Fitting a nanobody to a cyanobacterial chromosome partitioning protein

The site on this chromosome partitioning protein from Cyanobacteriota poses a mixed chemical problem. Its helices and a neighboring loop place greasy side chains, which favor burial, beside acidic and polar ones, which need water or a suitable partner. All binding described here, structures and outcomes alike, is predicted by computation, and none of it comes from an assay.

Target sequence: MPQQVISIMANSGGVGKTTLTVNLAYQLAKKGKSVAMFGCDPNGSLTLFCGLDDPPPEKTLDYVLRSEFKGDYPLKPVWREHIKGVDACLGGLPLTNTTQRLVLDKRGAYLLADVLEDHPLPHDVVLIDCPGTIEQLHIAALSASTGVLITLKPEDKDLDAMAKLLEWISTTRSELRLKPAPEVIGIVPNGAKNRAMHRDNLGLSGIEGVIGLPEIMKQMEIPMFPTIKDGAYIANAAAAGLPLGLYRASDPSNQVYAKIAAAIIKEMT

Starting nanobody: QVQLVESGGGLVQAEGSLRLSCLVSGDISGVLEMGWYRQAPGKQREFVARILLGFKKTYADSVRGRFTISKDNSKKTLYLQMGSLQPEDTAVYYCRLASSGDYWGQGTQVTVSS

Folding the sequences together gives this model.
């Protein structure tokens, strides 16, 4: 039963990457899978969204990527009063030091992959919460990953950013000669509002001659998950340090997160 | 507003080459497809080549290996390099840009004589 290492990527700030990470982890755990979330973003919100306190700098992902690391992952249990099997290895500002080391180290692109190979985690799934825009940490995450999940707002600027990210993934996995090469397992449109631009980009306008993401993703052979609508409960859950499934179990967005989780589990069988 | 202007068409003998250009003006944010289509007399418009999401190139089976699509973002220009042309390639060639809207150029005539 192969471990899935999934990078959660975007190439635009504020598109719900960390929200997707925590809600996906919860849904995977509900399906009986153990999950480790890696906070691979110096400016990320994973600590807050998990309802955890900031760790000391030596108990972060920065330590995991140092030569001193001995396999003692600084894992924090998440939501343990509610669900078992979810842990987080937090990031934050100490990762600024990691970024510099990645540039200077001859194996910088492979540091995370090497660590996971040398010190295997027992979890069924590792979710890597990547930075909001392409940088050196994305290279390390991509190299360690079996798959990539991309999130974006259905806005023209974000479509352009996603196109650049897709090209970057294709080029980078080839240039690094990654074996097996991580695949894009899907696109998650997020933060959809009742706007003409969003409807057009999602292929929901009904206007002849207007094409959107579903047609293009089908031609690219990249799965597209159902759209997550913009909603106050998603943001409120994150601010409360809870996944949406615990904060508001009846919210229909939970079904989308569950569908993504099911797709990941299918790759394990 | 997006405008597309094709150029480079003309008369050419079989086995010859042509390069079509499509100059794009206006806002091109959110582009999903930039492509070439063609319509021969009495036939429906058909796909020739396209670039999806700015990087993935696909071709109709009838032109694979003979035509090459490319773009130059700094010049906002889409190209179609056509080689080993045959009389069956005779058509009006249209540039297409699909984003939140669907935009077509006026077309450029390509005529391949035997």
């Amino acid at each position: 039963m192969p471990q899935q290492v999934i990078s959660i990527m975007a190439n635009s700030g504020g598109v719900g990457k960390t929200t997707l990470t925590v809600n996906l982890a919860y849904q995977l755990a509900k399906k009986g899978k153990s999950v480790a979330m890696f906070g691979c973003d110096p400016n990320g919100s994973l600590t807050l969204f998990c309802g955890l306190d900031d760790p000391p700098p030596e108990k972060t992902l920065d330590y995991v990527l140092r030569s001193e690391f001995k396999g003692d992952y600084p894992l924090k249990p998440v939501w343990r009063e509610h669900i078992k099997g979810v842990d987080a290895c937090l990031g934050g500002l100490p990762l600024t030091n990691t970024t510099q080391r990645l540039v200077l180290d001859k194996r910088g692109a492979y540091l995370l992959a090497d660590v996971l190979e040398d010190h295997p985690l027992p979890h069924d799934v590792v979710l890597i919460d990547c930075p909001g825009t392409i940088e050196q940490l994305h290279i390390a995450a991509l190299s360690a990953s079996t798959g990539v999940l991309i999130t974006l707002k259905p806005e023209d600027k974000d479509l352009d950013a996603m196109a650049k990210l897709l090209e970057w993934i294709s080029t980078t996995r080839s240039e690094l000669r990654l074996k097996p090469a991580p695949e894009v397992i899907g696109i998650v449109p997020n933060g959809a509002k009742n706007r003409a631009m969003h409807r057009d980009n999602l292929g929901l306008s009904g206007i002849e001659g207007v094409i959107g993401l579903p047609e293009i993703m089908k031609q690219m052979e990249i799965p597209m998950f159902p759209t997550i609508k913009d909603g106050a409960y998603i943001a409120n859950a994150a601010a409360a340090g809870l996944p949406l499934g615990l904060y508001r179990a009846s919210d229909p967005s939970n079904q989308v997160y569950a569908k993504i989780a099911a797709a990941i589990i299918k790759e394990m069988t | 507003q997006v405008q597309l202007v094709e150029s480079g068409g003309g008369l050419v003998q079989a086995e010859g080459s042509l390069r079509l250009s499509c100059l794009v003006s206006g806002d091109i944010s959110g582009v999903l497809e930039m492509g070439w289509y063609r319509q021969a007399p009495g036939k429906q418009r058909e796909f020739v080549a396209r670039i999806l999401l700015g990087f993935k190139k696909t071709y109709a089976d009838s032109v694979r290996g003979r035509f090459t699509i490319s773009k130059d973002n700094s010049k906002k220009t889409l190209y179609l390099q056509m080689g080993s042309l045959q009389p069956e390639d005779t058509a009006v060639y249209y540039c297409r840009l699909a984003s939140s809207g669907d935009y077509w150029g006026q077309g450029t005539q390509v005529t391949v004589s035997s």

Residues are numbered sequentially along each chain, not by an antibody scheme. Each mutant is compared with the baseline, the best design up to that point. Substitutions are always in the nanobody, whose binding loops are CDR1, CDR2 and CDR3.

Problem: What does Thr58Ser, in CDR2, do to the starting design?

Solution: It is predicted to be helpful, and Ser58 enters the baseline. The substitution removes a methyl group, but neither side chain keeps a lasting contact with the target, so the contacts do not explain the gain.

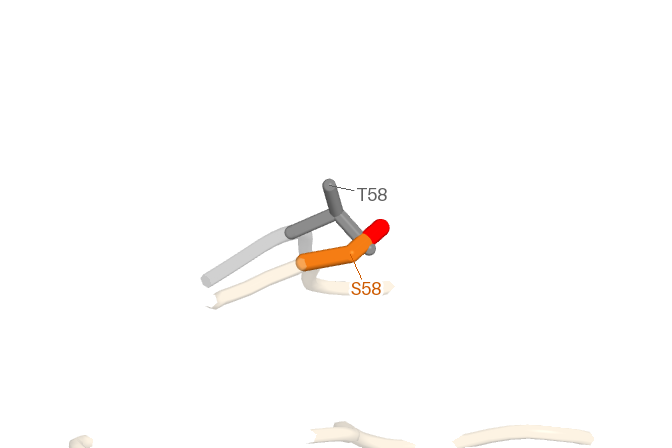
Thr58Ser, with the old side chain gray and the new one orange; target residues, blue in these close-ups, are too distant to appear. The close-ups each come from a single predicted structure, whose polar contacts are dashed; some don't hold up in repeat predictions, and the text doesn't count them.

Problem: How does Leu53Met, also in CDR2, fare?

Solution: Computed binding hardly moves, so Leu53 stays. Leucine rests against target Met162, Ala163, Ile216 and Met220. Methionine trades Met162 for Met217, while contacts with target Leu159 and Gly209 lapse elsewhere. This greasy patch seems to accept another flexible hydrocarbon-rich side chain of similar size.

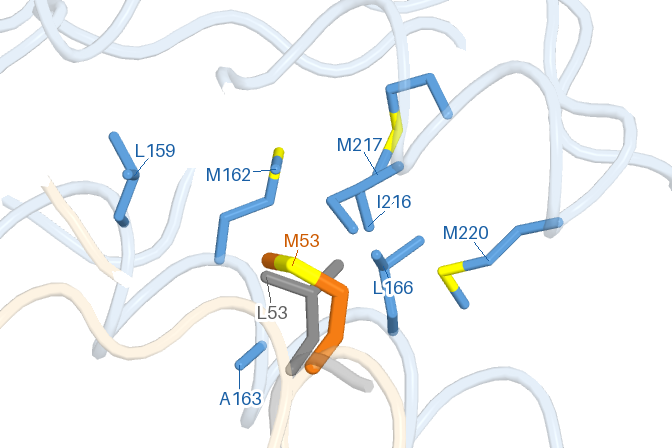
Leu53Met among target Met162, Ala163, Ile216, Met217 and Met220.

Problem: What follows from Leu32Gln in CDR1?

Solution: A large predicted loss, and the baseline is kept. Leu32 lies against target Leu159, Gly212 and Ile216, whereas the mutant cannot be placed reliably. A polar amide probably pays too much to shed its water on this nonpolar surface.

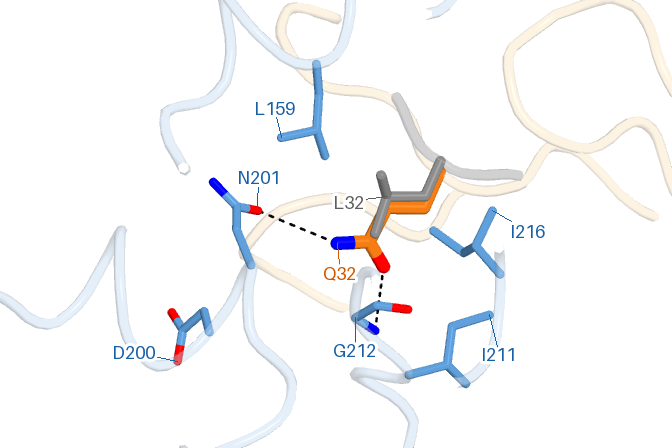
Leu32Gln near target Leu159, Ile211, Gly212 and Ile216.

Problem: And Leu32Arg at the same position?

Solution: Predicted binding is weaker, so leucine remains. Arginine still touches target Leu159 and Ile216, adds Ile211, and hydrogen-bonds to Asn201 and the Ile211 backbone. It loses target Gly212, however, and nanobody Leu53 loses Met162. Its long stem and new bonds may only partly repay the cost of bringing a charge here.

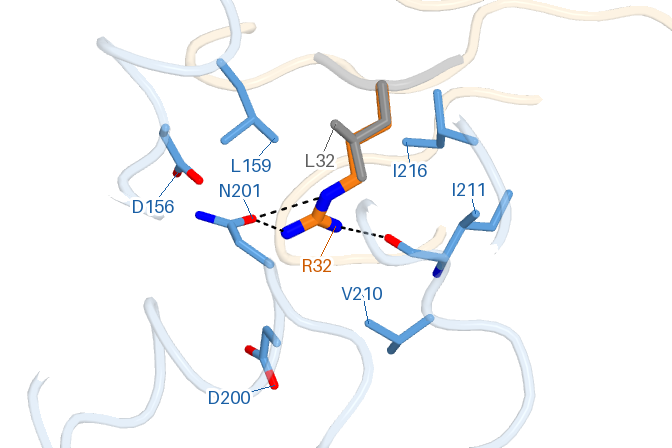
Leu32Arg with target Leu159, Asn201, Ile211 and Ile216.

Problem: What is the effect of Gly30Tyr in CDR1?

Solution: It is predicted to be harmless but no improvement, and is not adopted. The backbone of Gly30 hydrogen-bonds to the backbone of target Asp156 and to Asp160. Tyrosine instead leans on Asp156 and Leu159 and bonds to Asn201, while nanobody Leu32 and Leu53 lose Leu159 and Met162, respectively. The gains and losses appear to cancel.

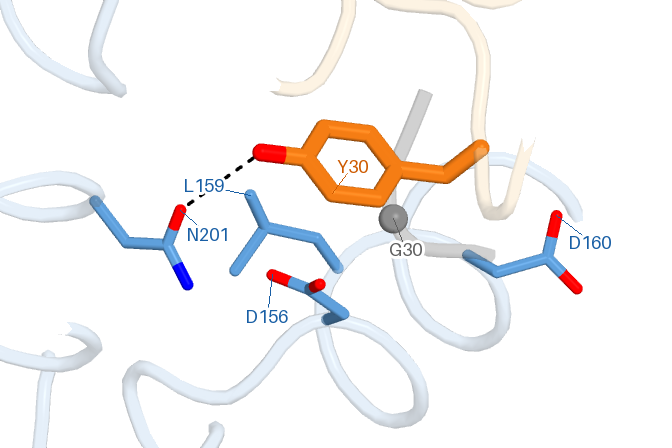
Gly30Tyr beside target Asp156, Leu159, Asp160 and Asn201.

Problem: What happens with Lys57Pro in CDR2?

Solution: The mutant is far less likely to bind, by the model, and is discarded. Lys57 has no persistent target contact, yet with proline no dependable complex emerges. Proline restricts the backbone and lacks an amide hydrogen, so it may distort the segment carrying nanobody Leu53, Phe55 and Lys56.

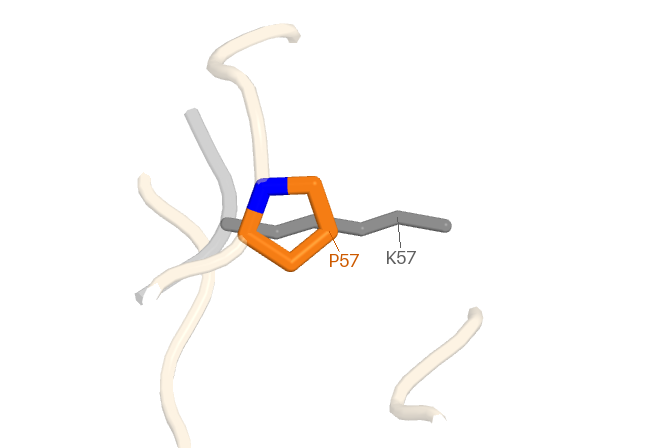
Lys57Pro laid onto the earlier design's pose, with no target residue near enough to draw.

Problem: How does Ser100Arg, in CDR3, compare with the baseline?

Solution: Computed binding goes up, and Arg100 is carried forward. Serine only grazes target Asp156, Asp200 and Val210. Arginine lies along Met197 and Asn201 and forms salt bridges with Asp156 and Asp200. Its length and positive charge seem well matched to these acids.

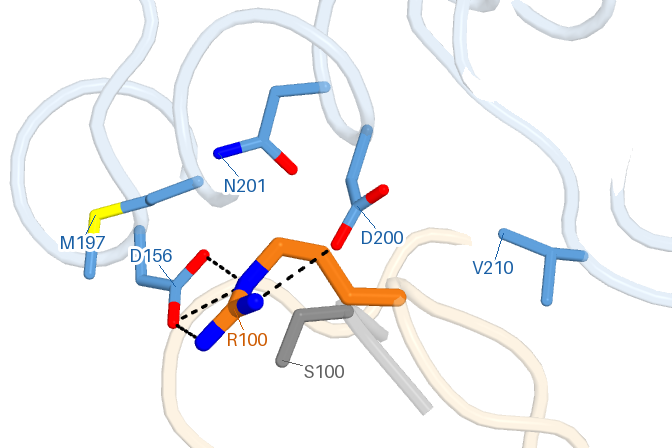
Ser100Arg with target Asp156, Met197, Asp200 and Asn201.

Problem: What about Ser99Arg, next door?

Solution: This is a predicted gain, and Arg99 joins the baseline. Ser99 merely brushes target Val210 and Ile211, whereas arginine makes a salt bridge with Asp156. Nanobody Asp27 now also sits close to Asp156, a repulsion that the new attraction apparently outweighs.

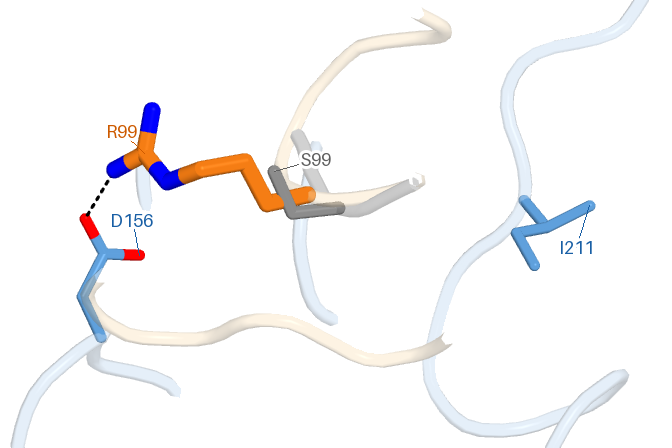
Ser99Arg near target Asp156 and Ile211.

Problem: What does Arg100Trp do?

Solution: Computed binding goes down sharply, so Arg100 stays. The model finds no trustworthy arrangement for the mutant. Tryptophan is large but rigid and uncharged, and presumably cannot replace the salt bridges to target Asp156 and Asp200.

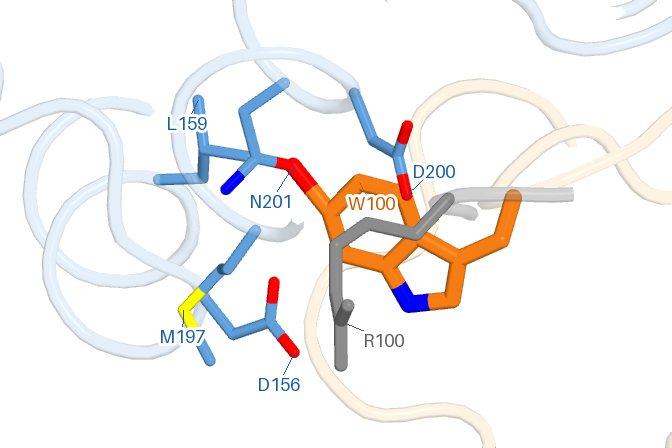
Arg100Trp by target Asp156, Met197, Asp200 and Asn201.

Problem: With Arg99 in place, what comes of the reversion Arg100Ser?

Solution: Predicted binding is much weaker, and the baseline holds. Serine touches only target Asp200 and makes no salt bridge. Even though nanobody Asp27 no longer crowds Asp156, Arg99 seems unable to stand in for its neighbor. Together with the tryptophan mutant, this suggests that position 100 needs reach and positive charge.

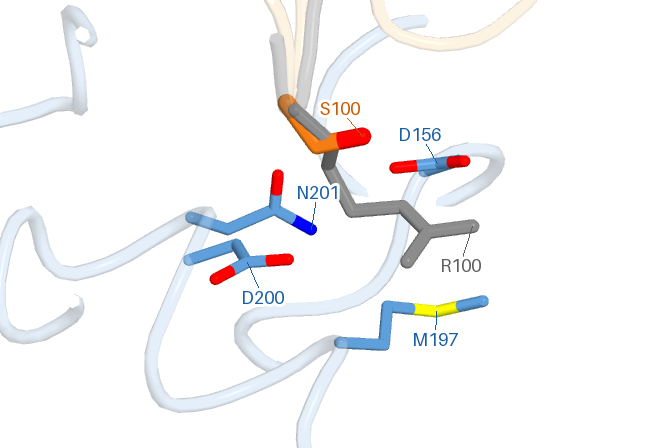
Arg100Ser with target Asp156, Met197, Asp200 and Asn201.

Problem: Back in CDR2, how does Leu53Gly perform?

Solution: It is predicted to be very harmful and is dropped. Glycine has no side chain to cover target Met162, Ala163, Ile216 and Met220, and the mutant's position becomes uncertain. Lost hydrophobic burial is a likely cause, perhaps along with a looser loop.

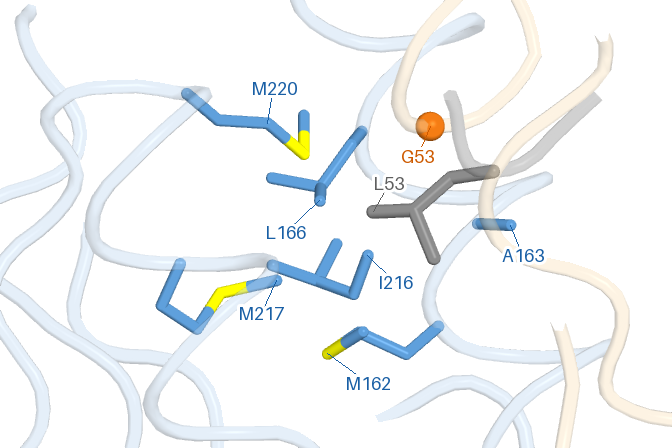
Leu53Gly facing target Met162, Ala163, Ile216 and Met220.

Problem: What results from Gly30Arg in CDR1?

Solution: The predicted loss is large, so Gly30 is retained. The backbone hydrogen bonds vanish, and arginine only skims target Lys157 and Asp160. Nanobody Arg99 also loses its salt bridge, Leu53 loses Met162, and Asp27 leaves Asp156, suggesting a shifted interface. Tyrosine was tolerated on an earlier baseline, so size alone is an unlikely explanation; arginine seems to offer little in exchange for the lost bonds.

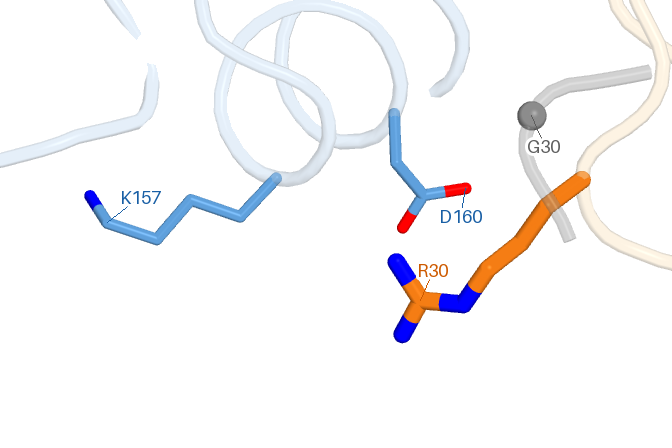
Gly30Arg near target Lys157 and Asp160, with the old binder laid onto the new pose.

Problem: How does the adjacent Val31Asn fare?

Solution: Predicted binding is about the same, and Val31 stays. Both side chains make only glancing contact with target Asp160, which may be why polarity matters little here.

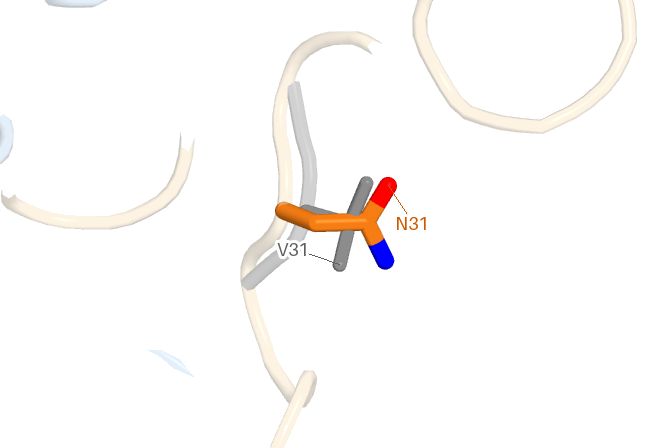
Val31Asn, with no target residue close enough to be shown.

Problem: What does Leu32Asp do in CDR1?

Solution: By the model, this mutant is much less likely to bind, and it is set aside. Leu32 now nestles against target Ile211, Gly212 and Ile216, while aspartate yields no credible placement. Burying a short, charged side chain is costly, and the glutamine and arginine mutants point to the same nonpolar preference.

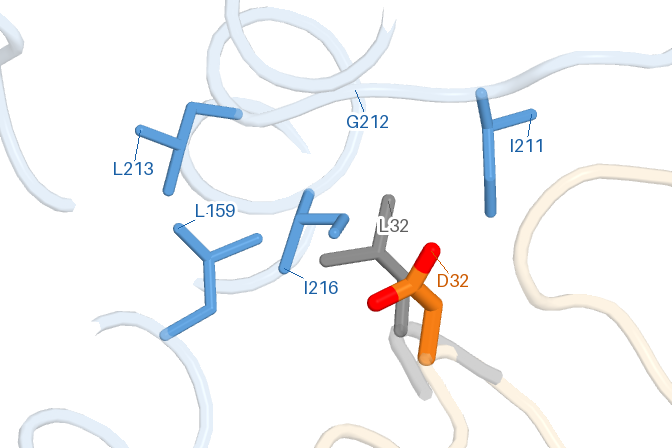
Leu32Asp among target Leu159, Ile211, Gly212 and Ile216.

Problem: What is the outcome of Leu53Tyr in CDR2?

Solution: Computed binding falls steeply, leaving the baseline unchanged. The model cannot settle on a binding geometry. A rigid ring with a hydroxyl may fit poorly where leucine meets target Met162, Ala163, Ile216 and Met220. With methionine tolerated and glycine not, the patch appears to favor a medium-sized, nonpolar side chain.

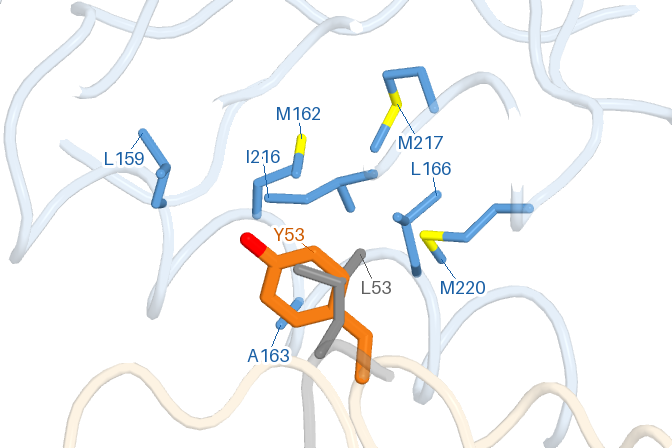
Leu53Tyr among target Met162, Ala163, Leu166, Ile216 and Met220.

The best design overall carries Thr58Ser, Ser99Arg and Ser100Arg. Its predicted binding is far stronger than that of the start, although the modelled interface is only moderately confident.

Final nanobody: QVQLVESGGGLVQAEGSLRLSCLVSGDISGVLEMGWYRQAPGKQREFVARILLGFKKSYADSVRGRFTISKDNSKKTLYLQMGSLQPEDTAVYYCRLARRGDYWGQGTQVTVSS

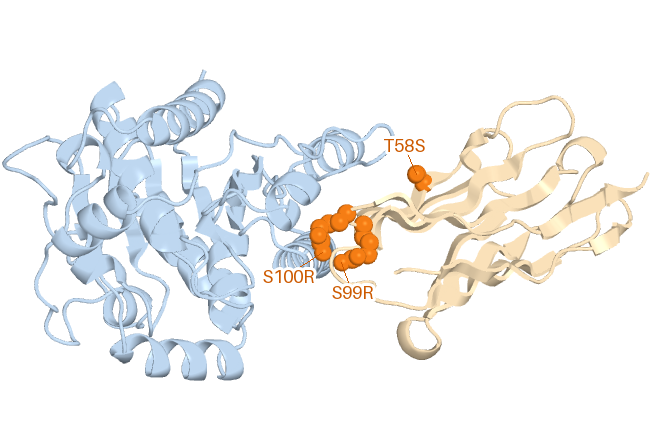
The whole final complex, with the target pale blue, the nanobody pale orange and the side chains that differ from the start as orange spheres.

What does this target want from a binder? The predictions favor leucine at nanobody position 32, against target Ile211, Gly212 and Ile216, and leucine or methionine at 53, against the helical patch around Ala163, Ile216 and Met220. They favor arginine at 99 and 100, both pairing with target Asp156 and the latter also with Asp200. Gly30 supplies backbone hydrogen bonds, though tyrosine did about as well before the arginines were added, and Ser58 is preferred for reasons that remain unclear. Nanobody Arg50, Leu52, Phe55, Lys56 and Ala98 also contact the target but are untested.

The predictions disfavor polar or charged side chains at 32, glycine or tyrosine at 53, proline at 57, arginine at 30, and serine or tryptophan at 100. Positive charge is predicted to help where it can pair with the target's acids, while the greasy surfaces favor nonpolar side chains of fitting size.